Tuning a minibinder against yeast HCH1

The surface we are looking at is a stretch of beta strands and their neighboring loops on HCH1, an Hsp90 co-chaperone from Saccharomyces cerevisiae. It offers a mixture of acidic, basic and hydrophobic side chains, and a helical minibinder of 92 residues lies across it.

Here is the target: MVVLNPNNWHWVDKNTLPWSKDYLNGKLTSLSTVSSDGKSKIELTQVSSITGDSNVSQRKGKPICYFDLQLSMNVKVTNLDTNKDDEDDDGILADGKLEIPEFMHDESDIPILSQGFDAFDGLVRSEFVPKVVETLLKYQDDLIKEHSKDIQV

And here is the starting binder: NNINLSRREYRRLYFRFLRLLNALLDLVEEGGPEYDIQAYYDEFMRQAKDPDVRAVLLDVFYAAEEEYKDNPADYIDYMTTRRAISLVRAVQ

Predicted starting complex, target first:
């Protein structure tokens, strides 16, 4: 059997998937916004799955990344309407998922699928998804910056 | 374009092979062991037995060849890439 990394490949690629899972989970679960009408709060509550590959290597002192990730995220829409009685109501208007089947390096088009939002799908897609995309578009540069620091030493 | 792969499958293979080529090029430039260098060539030839995979390998290698040609600082990378091309093209 021929292996992809025979004997002395310890310097070929740095497997950055563990770091990427921590990075993406931390950045994405901090996302929330208030709807433009002030009536709803939209929160990314959990990153339920991150799968795929993420690697950083170097070629002649130049960092090179590769990633191809799939993400699944839970998003909650809650009621901020202060006109309601203060009875204990969890205020959940929708509890759905955002799925990203393809998140790849050097691509700005990130397809995002939404499900389970019912009447609030339009709100989530117009007012929250752009914030998710903005966050994801910072990942590549942060990945490279973090995993090129050993060059300084 | 003769490749019967989805766009995603193509990109996954392309960048996997680019990483392997870059590792080979670094190993050759460092003067690494011949056994380890040959293992890269053997893996490329093994992968090239599938015509769709072979086409992706050649796309990677031709792009690298174009980058390295006509630059004296890249002579070793150029010649190593040309050898990889020759070996992969010879696979049936």
């Amino acid at each position: 059997m021929v292996v992809l990394n025979p004997n002395n490949w310890h310097w070929v690629d740095k497997n950055t998937l563990p770091w990427s899972k921590d990075y993406l989970n931390g950045k994405l679960t901090s996302l929330s916004t208030v709807s433009s009408d002030g009536k709803s709060k939209i929160e990314l509550t959990q990153v339920s799955s991150i799968t795929g590959d993420s690697n950083v290597s170097q070629r002649k002192g130049k960092p090179i990344c590769y990633f191809d990730l799939q993400l699944s995220m839970n998003v909650k829409v809650t009621n901020l309407d202060t006109n309601k009685d203060d009875e204990d109501d969890d205020g959940i208007l929708a509890d759905g998922k955002l799925e990203i089947p393809e998140f790849m390096h050097d691509e700005s088009d990130i397809p995002i699928l939404s499900q389970g939002f019912d009447a609030f799908d339009g709100l989530v897609r117009s007012e929250f998804v752009p914030k998710v995309v903005e966050t994801l578009l910072k990942y590549q540069d942060d990945l490279i910056k973090e995993h090129s620091k050993d060059i300084q030493v | 374009n003769n490749i019967n792969l989805s766009r995603r499958e193509y990109r996954r293979l392309y960048f996997r092979f680019l990483r392997l080529l870059n590792a080979l090029l670094d190993l050759v430039e460092e003067g690494g062991p011949e056994y380890d260098i040959q293992a890269y060539y053997d893996e490329f030839m093994r992968q090239a037995k599938d015509p769709d995979v072979r086409a992706v390998l050649l796309d990677v290698f031709y792009a690298a060849e174009e980058e390295y040609k006509d630059n004296p600082a890249d002579y070793i990378d150029y010649m190593t890439t040309r050898r990889a091309i020759s070996l992969v093209r010879a696979v049936q």

Every structure and effect we discuss comes from computation, with nothing measured by experiment. Each round makes replacements in the best binder so far, which we call the reference, and is judged against it.

We begin with L25W/A39R, and as a result of this pair, predicted affinity holds. On binder helix 1, tryptophan rests against target R59 just as leucine does. On helix 2, position 39 goes from grazing target P6 to grazing target N7 and W9. The pose shifts, but neither larger side chain seems to find much more to hold. The starting design remains the reference.

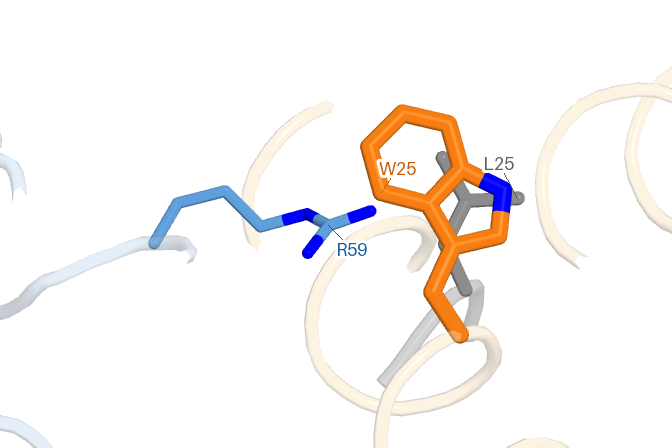
Binder replacement L25W beside target R59, with the old side chain in gray, the new one in orange and target residues in blue. Each close-up shows one of several predicted models, with close polar atoms joined by dashes; a bond that most other predictions lack is treated as absent in the text.

Round two is R8N/E43W, and the modeling suggests that it loosens binding drastically. In the reference, binder R8 on helix 1 lies against target E102, and binder E43 on helix 2 against target L4. The variant cannot be placed reliably, so we have no new contacts to read. Losing a positive charge beside an acidic residue may matter, but so may the added bulk of tryptophan.

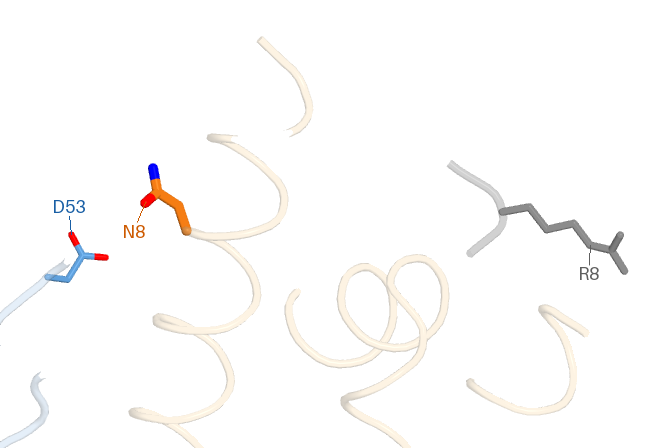
Binder replacement R8N near target D53, with the old binder overlaid on the new pose.

Round three brings R11K/L20M, both on helix 1, and the predicted direction for binding is upward. Lysine keeps arginine's salt bridge to target E107 and its hydrogen bond to the backbone of target H105, while its packing moves from target M104 to H105. Methionine gives up leucine's contact with target L4 and finds no lasting partner. As the pose shifts, binder F15 and L18 reach target I64, and binder E29 pairs with target K60. The gain may come from that overall reseating. This variant becomes the reference.

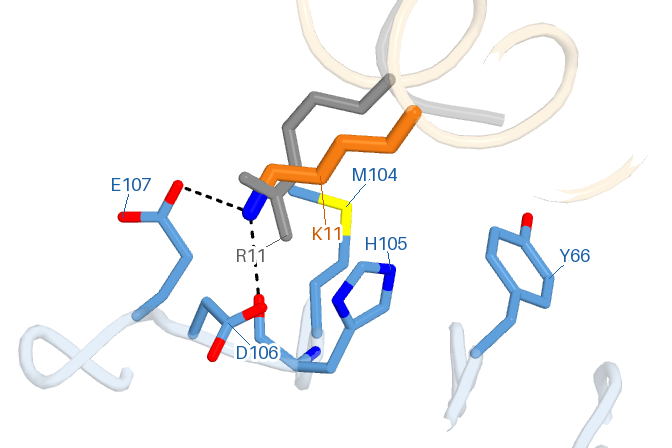
Binder replacement R11K among target Y66, M104, H105, D106 and E107.

Next comes K11Y/E29F, which the computation places below the reference. Tyrosine touches target M104 but loses lysine's bonds to target H105 and E107. Farther along helix 1, phenylalanine trades salt bridges with target R59 and K60 for packing against target W9 and H10. The new aromatic contacts apparently fail to repay the lost polar ones, though we cannot say which replacement costs more.

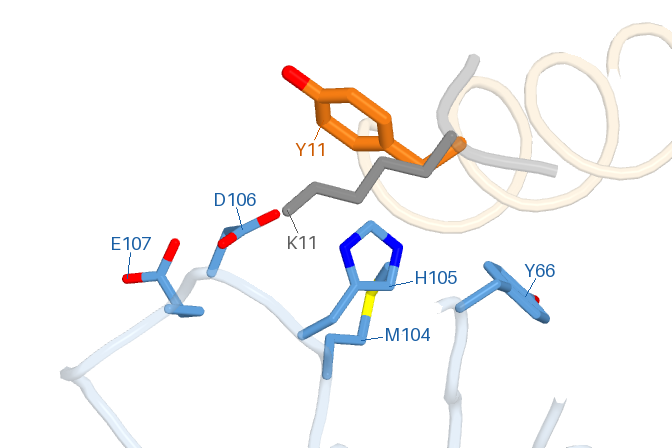
Binder replacement K11Y with target Y66 and the loop from M104 to E107.

Under R8Y/A73R, our fifth round, predicted affinity moves downward. Binder R8 forms salt bridges with target D68 and E102. Tyrosine stays on that patch and hydrogen bonds to target D68 and Q70, but it has no charge to offer the acids, a plausible reason for the decline. In a binder loop, position 73 goes from brushing target K60 to having no stable contact.

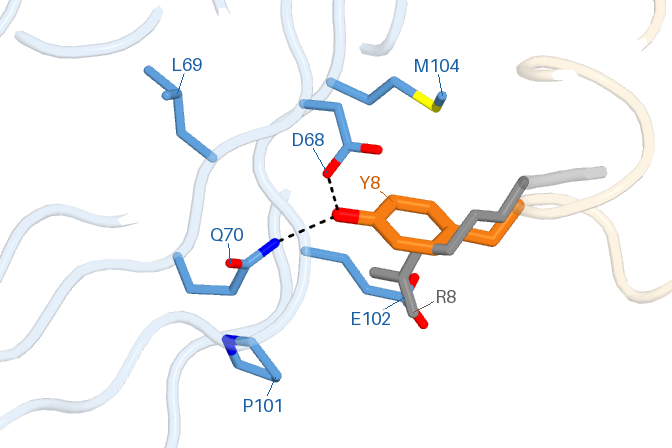
Binder replacement R8Y beside target D68, Q70, E102 and M104.

In round six, as a result of F15A/L25E, expected affinity decreases. Binder F15, in the middle of helix 1, spreads its ring over target N55, I64, C65 and Y66 on the strands, whereas alanine reaches only Y66. Binder E25 turns a packing contact with target R59 into a salt bridge, but binder D26 and E29 lose theirs to that same arginine. We seem to be giving up broad packing while merely moving a charge pair around.

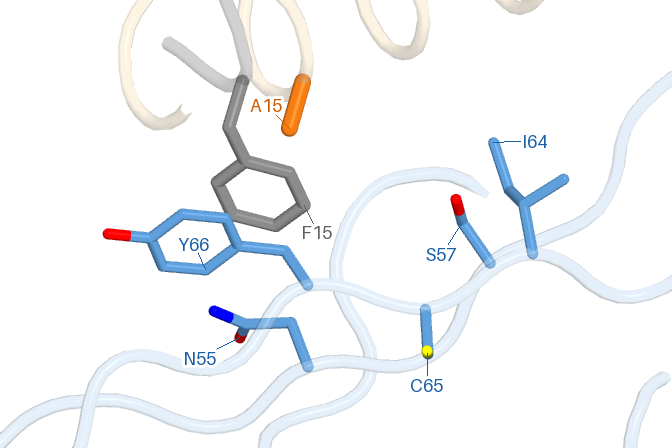
Binder replacement F15A over target N55, S57, I64, C65 and Y66.

For A23Y/D74Q, the modeled complex suggests looser binding than the reference. Position 23 on helix 1 leans on target W11 as either alanine or tyrosine, so the ring adds no new partner. In the binder loop, glutamine loses aspartate's salt bridge to target K60. That is the most visible loss, although the tyrosine could also be a poor fit.

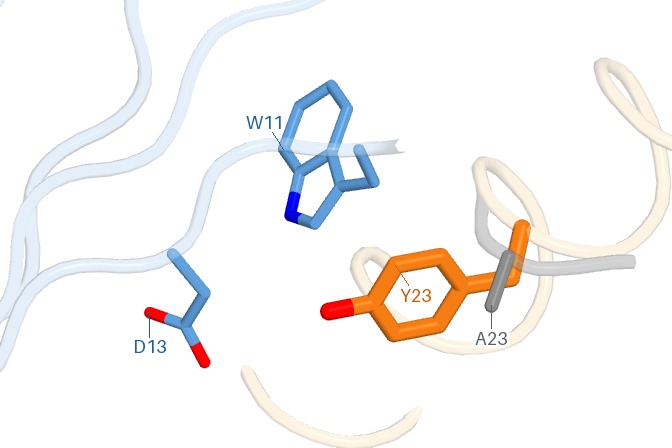
Binder replacement A23Y next to target W11 and D13.

Round eight is L25Q/D74Y, and in short, predicted binding goes down. Glutamine keeps leucine's contact with target R59 and adds a hydrogen bond, while tyrosine lies against target K60 without aspartate's charge pairing. The pose also shifts, taking binder F15 and L18 off target I64. The extra hydrogen bond appears too little to offset these losses.

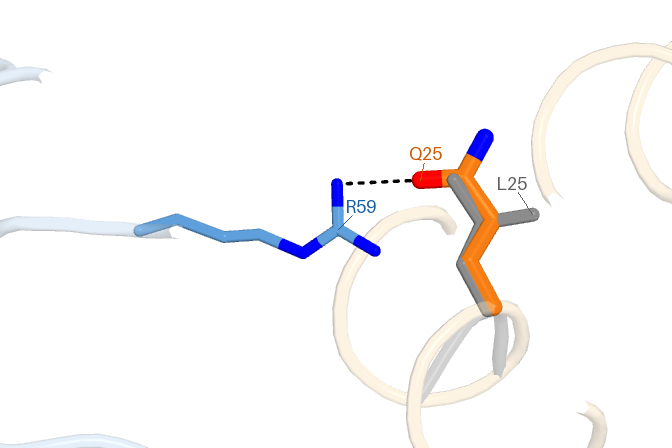
Binder replacement L25Q at target R59, with the old binder overlaid on the new pose.

Now take R7F/R12I, which the calculation ranks far below the reference. Both sit early in helix 1, where binder R7 forms a salt bridge with target E107 and binder R12 rests on target Y66. No trustworthy pose emerges for the variant. One reading is that trading two positive charges for hydrophobic groups suits this acidic end of the site badly, but we have no contacts to confirm it.

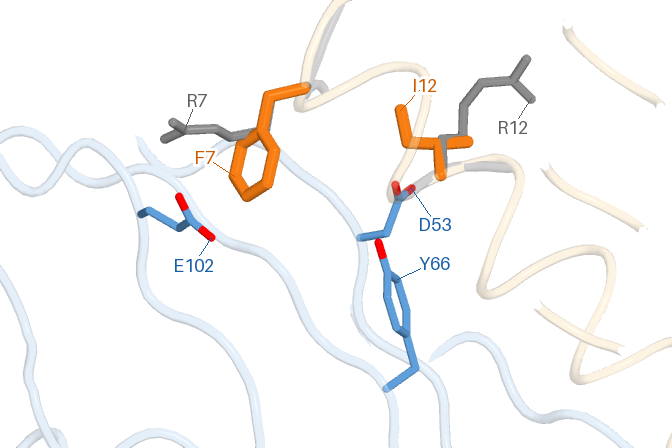
Binder replacements R7F/R12I with target D53, Y66 and E102, the old binder overlaid on the new pose.

Under R8Y/D77Y, in round ten, computed affinity falls. Binder Y8 lies along target E102, M104 and E107 and bonds to the backbone of target D109, but arginine's salt bridges are gone. On helix 4, binder D77 pairs with target R59 and K60, whereas tyrosine touches K60 and hydrogen bonds to R59 and the backbone of target W9. Both tyrosines find partners, which suggests that complementary charge is worth more at one or both positions.

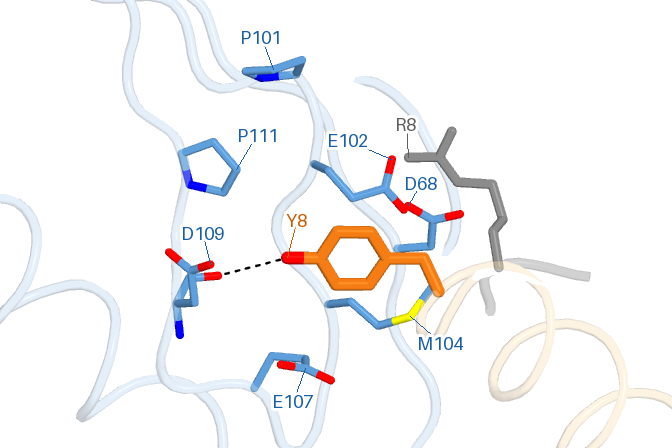
Binder replacement R8Y among target D68, E102, M104, E107 and D109.

As a result of the next pair, N22L/D74Q, predicted affinity probably decreases. Leucine on helix 1 retains asparagine's contacts with target W11 and R59 and adds target I64. Glutamine again drops the salt bridge to target K60. That recurring loss makes position 74 a suspect, but it is never replaced alone, and this outcome is uncertain. We keep the reference.

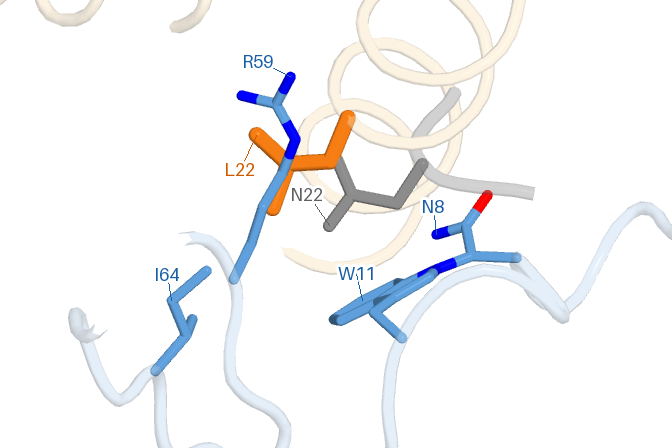
Binder replacement N22L with target N8, W11, R59 and I64.

Round twelve tries E29L/D77E, and the modeled complex points to weaker binding. In the reference, both binder acids pair with target R59 and K60. Leucine now only skims K60, and the longer glutamate at 77 holds K60 alone. The binder also shifts, and its R7, R8 and K11 each lose a polar contact. A change at the basic patch may therefore unsettle the other end of the interface.

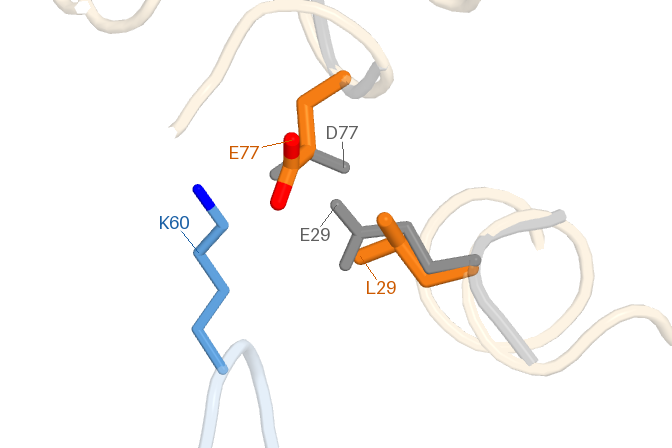
Binder replacements E29L/D77E around target K60, with the old binder overlaid on the new pose.

With R7K/D26T, the direction of predicted binding is downward. Lysine scarcely reaches target E107, arginine's salt bridge partner. Binder D26 on helix 1 pairs with target R59 and hydrogen bonds to the backbone of target H10 and W11. Threonine touches target W11 and V12 and hydrogen bonds to R59, but lacks both the charge and those backbone bonds. Either replacement could account for the drop.

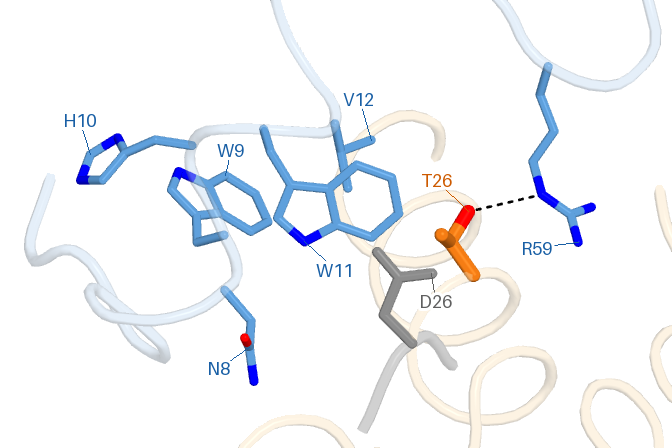
Binder replacement D26T beside target R59 and the loop from N8 to V12.

Round fourteen is R16I/R19L, and the computation puts it far above the reference. On helix 1, binder R16 has no regular partner, and isoleucine lightly touches target V3 and W11. Binder R19 lies against target W11 and S57 and forms a salt bridge with target D13, while leucine simply packs against W11 and D13. Hydrophobic side chains plausibly suit the tryptophan better than two arginines, which are costly to take out of water. The gain comes even as the pose shifts and binder D74 loses its bridge to target K60. We carry both replacements forward.

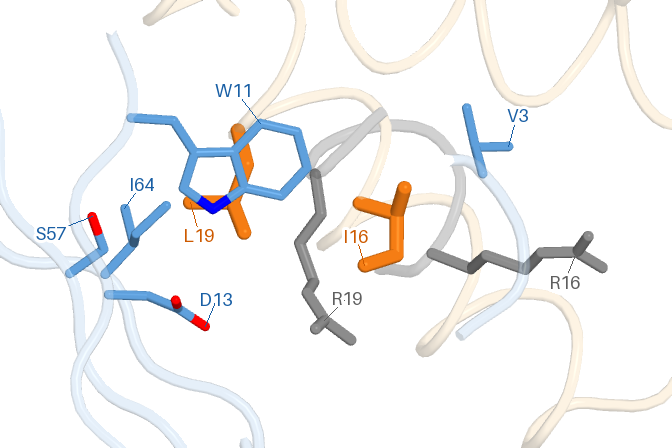
Binder replacements R16I/R19L with target V3, W11, D13, S57 and I64.

Under R12K/D36E, expected affinity slips slightly. Lysine rests on target Y66 as arginine does. On helix 2, the longer glutamate loses aspartate's hydrogen bond to target N7. In the shifted pose, binder R7 loses its bridge to target E107 and binder L19 leaves target W11. Both charges are conserved, so the small cost may reflect side chain shape and reach.

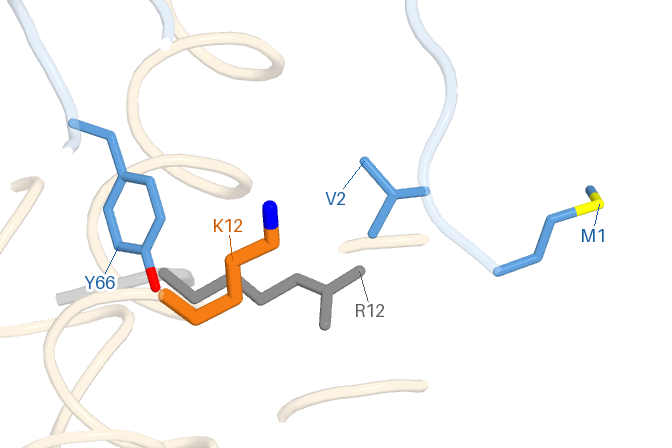
Binder replacement R12K near target M1, V2 and Y66.

As a result of R7K/L18Q, in round sixteen, predicted affinity increases slightly. Lysine stays against target M104 and switches the salt bridge from target E107 to E102. Glutamine, midway along helix 1, keeps leucine's contact with target I64. The pose adjusts so that binder I16 settles on target W11, and binder Y40 and E43 on target W9, which may explain the gain. R7K also appears in the weaker variant with D26T, so it is evidently tolerable in a different setting. This is our new reference.

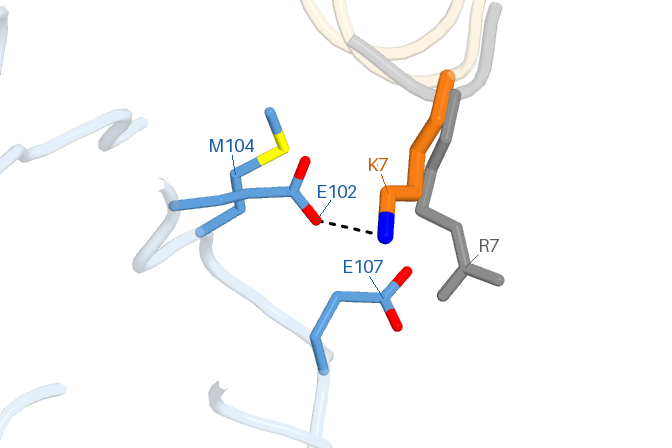
Binder replacement R7K with target E102, M104 and E107.

For R12K/E29A, the modeled complex suggests essentially unchanged binding. Lysine again preserves the contact with target Y66, while alanine gives up the salt bridges to target R59 and K60. The binder shifts, with its I16, L19 and M20 leaving target W11 and its L19 and A23 meeting target W9. New packing may compensate, or those bridges may be worth little here; the contacts do not settle it. The reference stands.

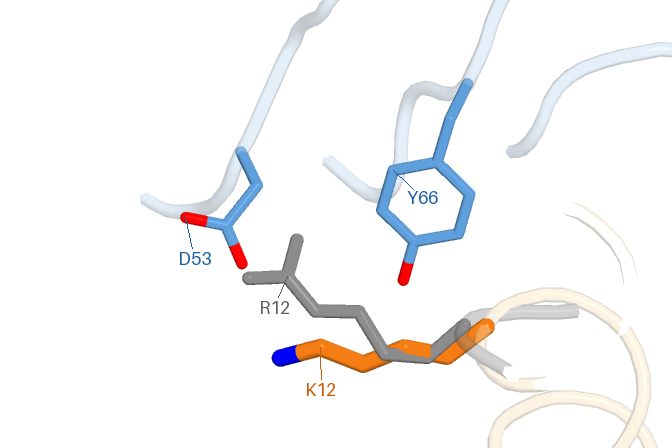
Binder replacement R12K beside target D53 and Y66.

The best design overall is therefore the one from round sixteen. It carries R7K/R11K/R16I/L18Q/R19L/L20M, has a confidently modeled interface, and is predicted to bind far better than the start.

Its sequence is: NNINLSKREYKRLYFIFQLMLNALLDLVEEGGPEYDIQAYYDEFMRQAKDPDVRAVLLDVFYAAEEEYKDNPADYIDYMTTRRAISLVRAVQ

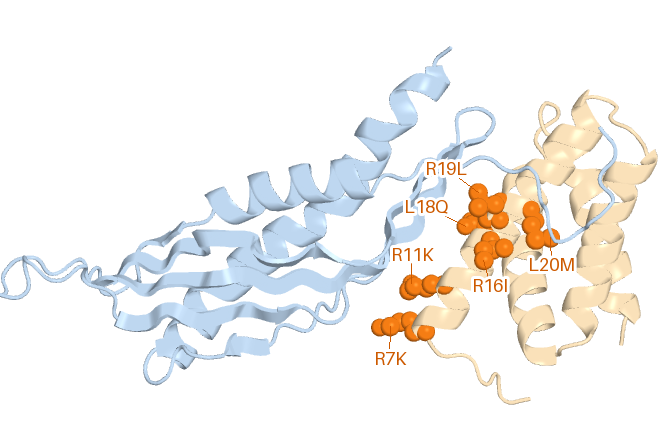
The whole final complex, with the target in pale blue, the binder in pale orange and side chains that differ from the start as orange spheres.

So what does HCH1 want from a binder? The predictions favor a first helix that runs from positive through hydrophobic to negative. At the positive end, binder positions 7, 8 and 11 face target D68, E102 and E107, and the best arrangement has lysine at 7 and 11 with arginine at 8. Binder position 12 can rest on target Y66 as arginine or lysine. In the middle, the models favor phenylalanine at binder position 15, over target I64 and Y66, and aliphatic side chains at 16 and 19, beside target W11. At the negative end, they favor aspartate at binder position 26, joined by another at 77 on helix 4, facing the basic patch of target R59 and K60. Binder E29 shares that patch but appears more dispensable.

The predictions argue against making the basic positions neutral or aromatic, shrinking binder F15, or disturbing binder D26 and D77. Because the replacements come in pairs, each of these preferences is an inference. Taken together, they favor matching charge at the two ends of the site and hydrophobic packing around target W11, even at the price of a salt bridge.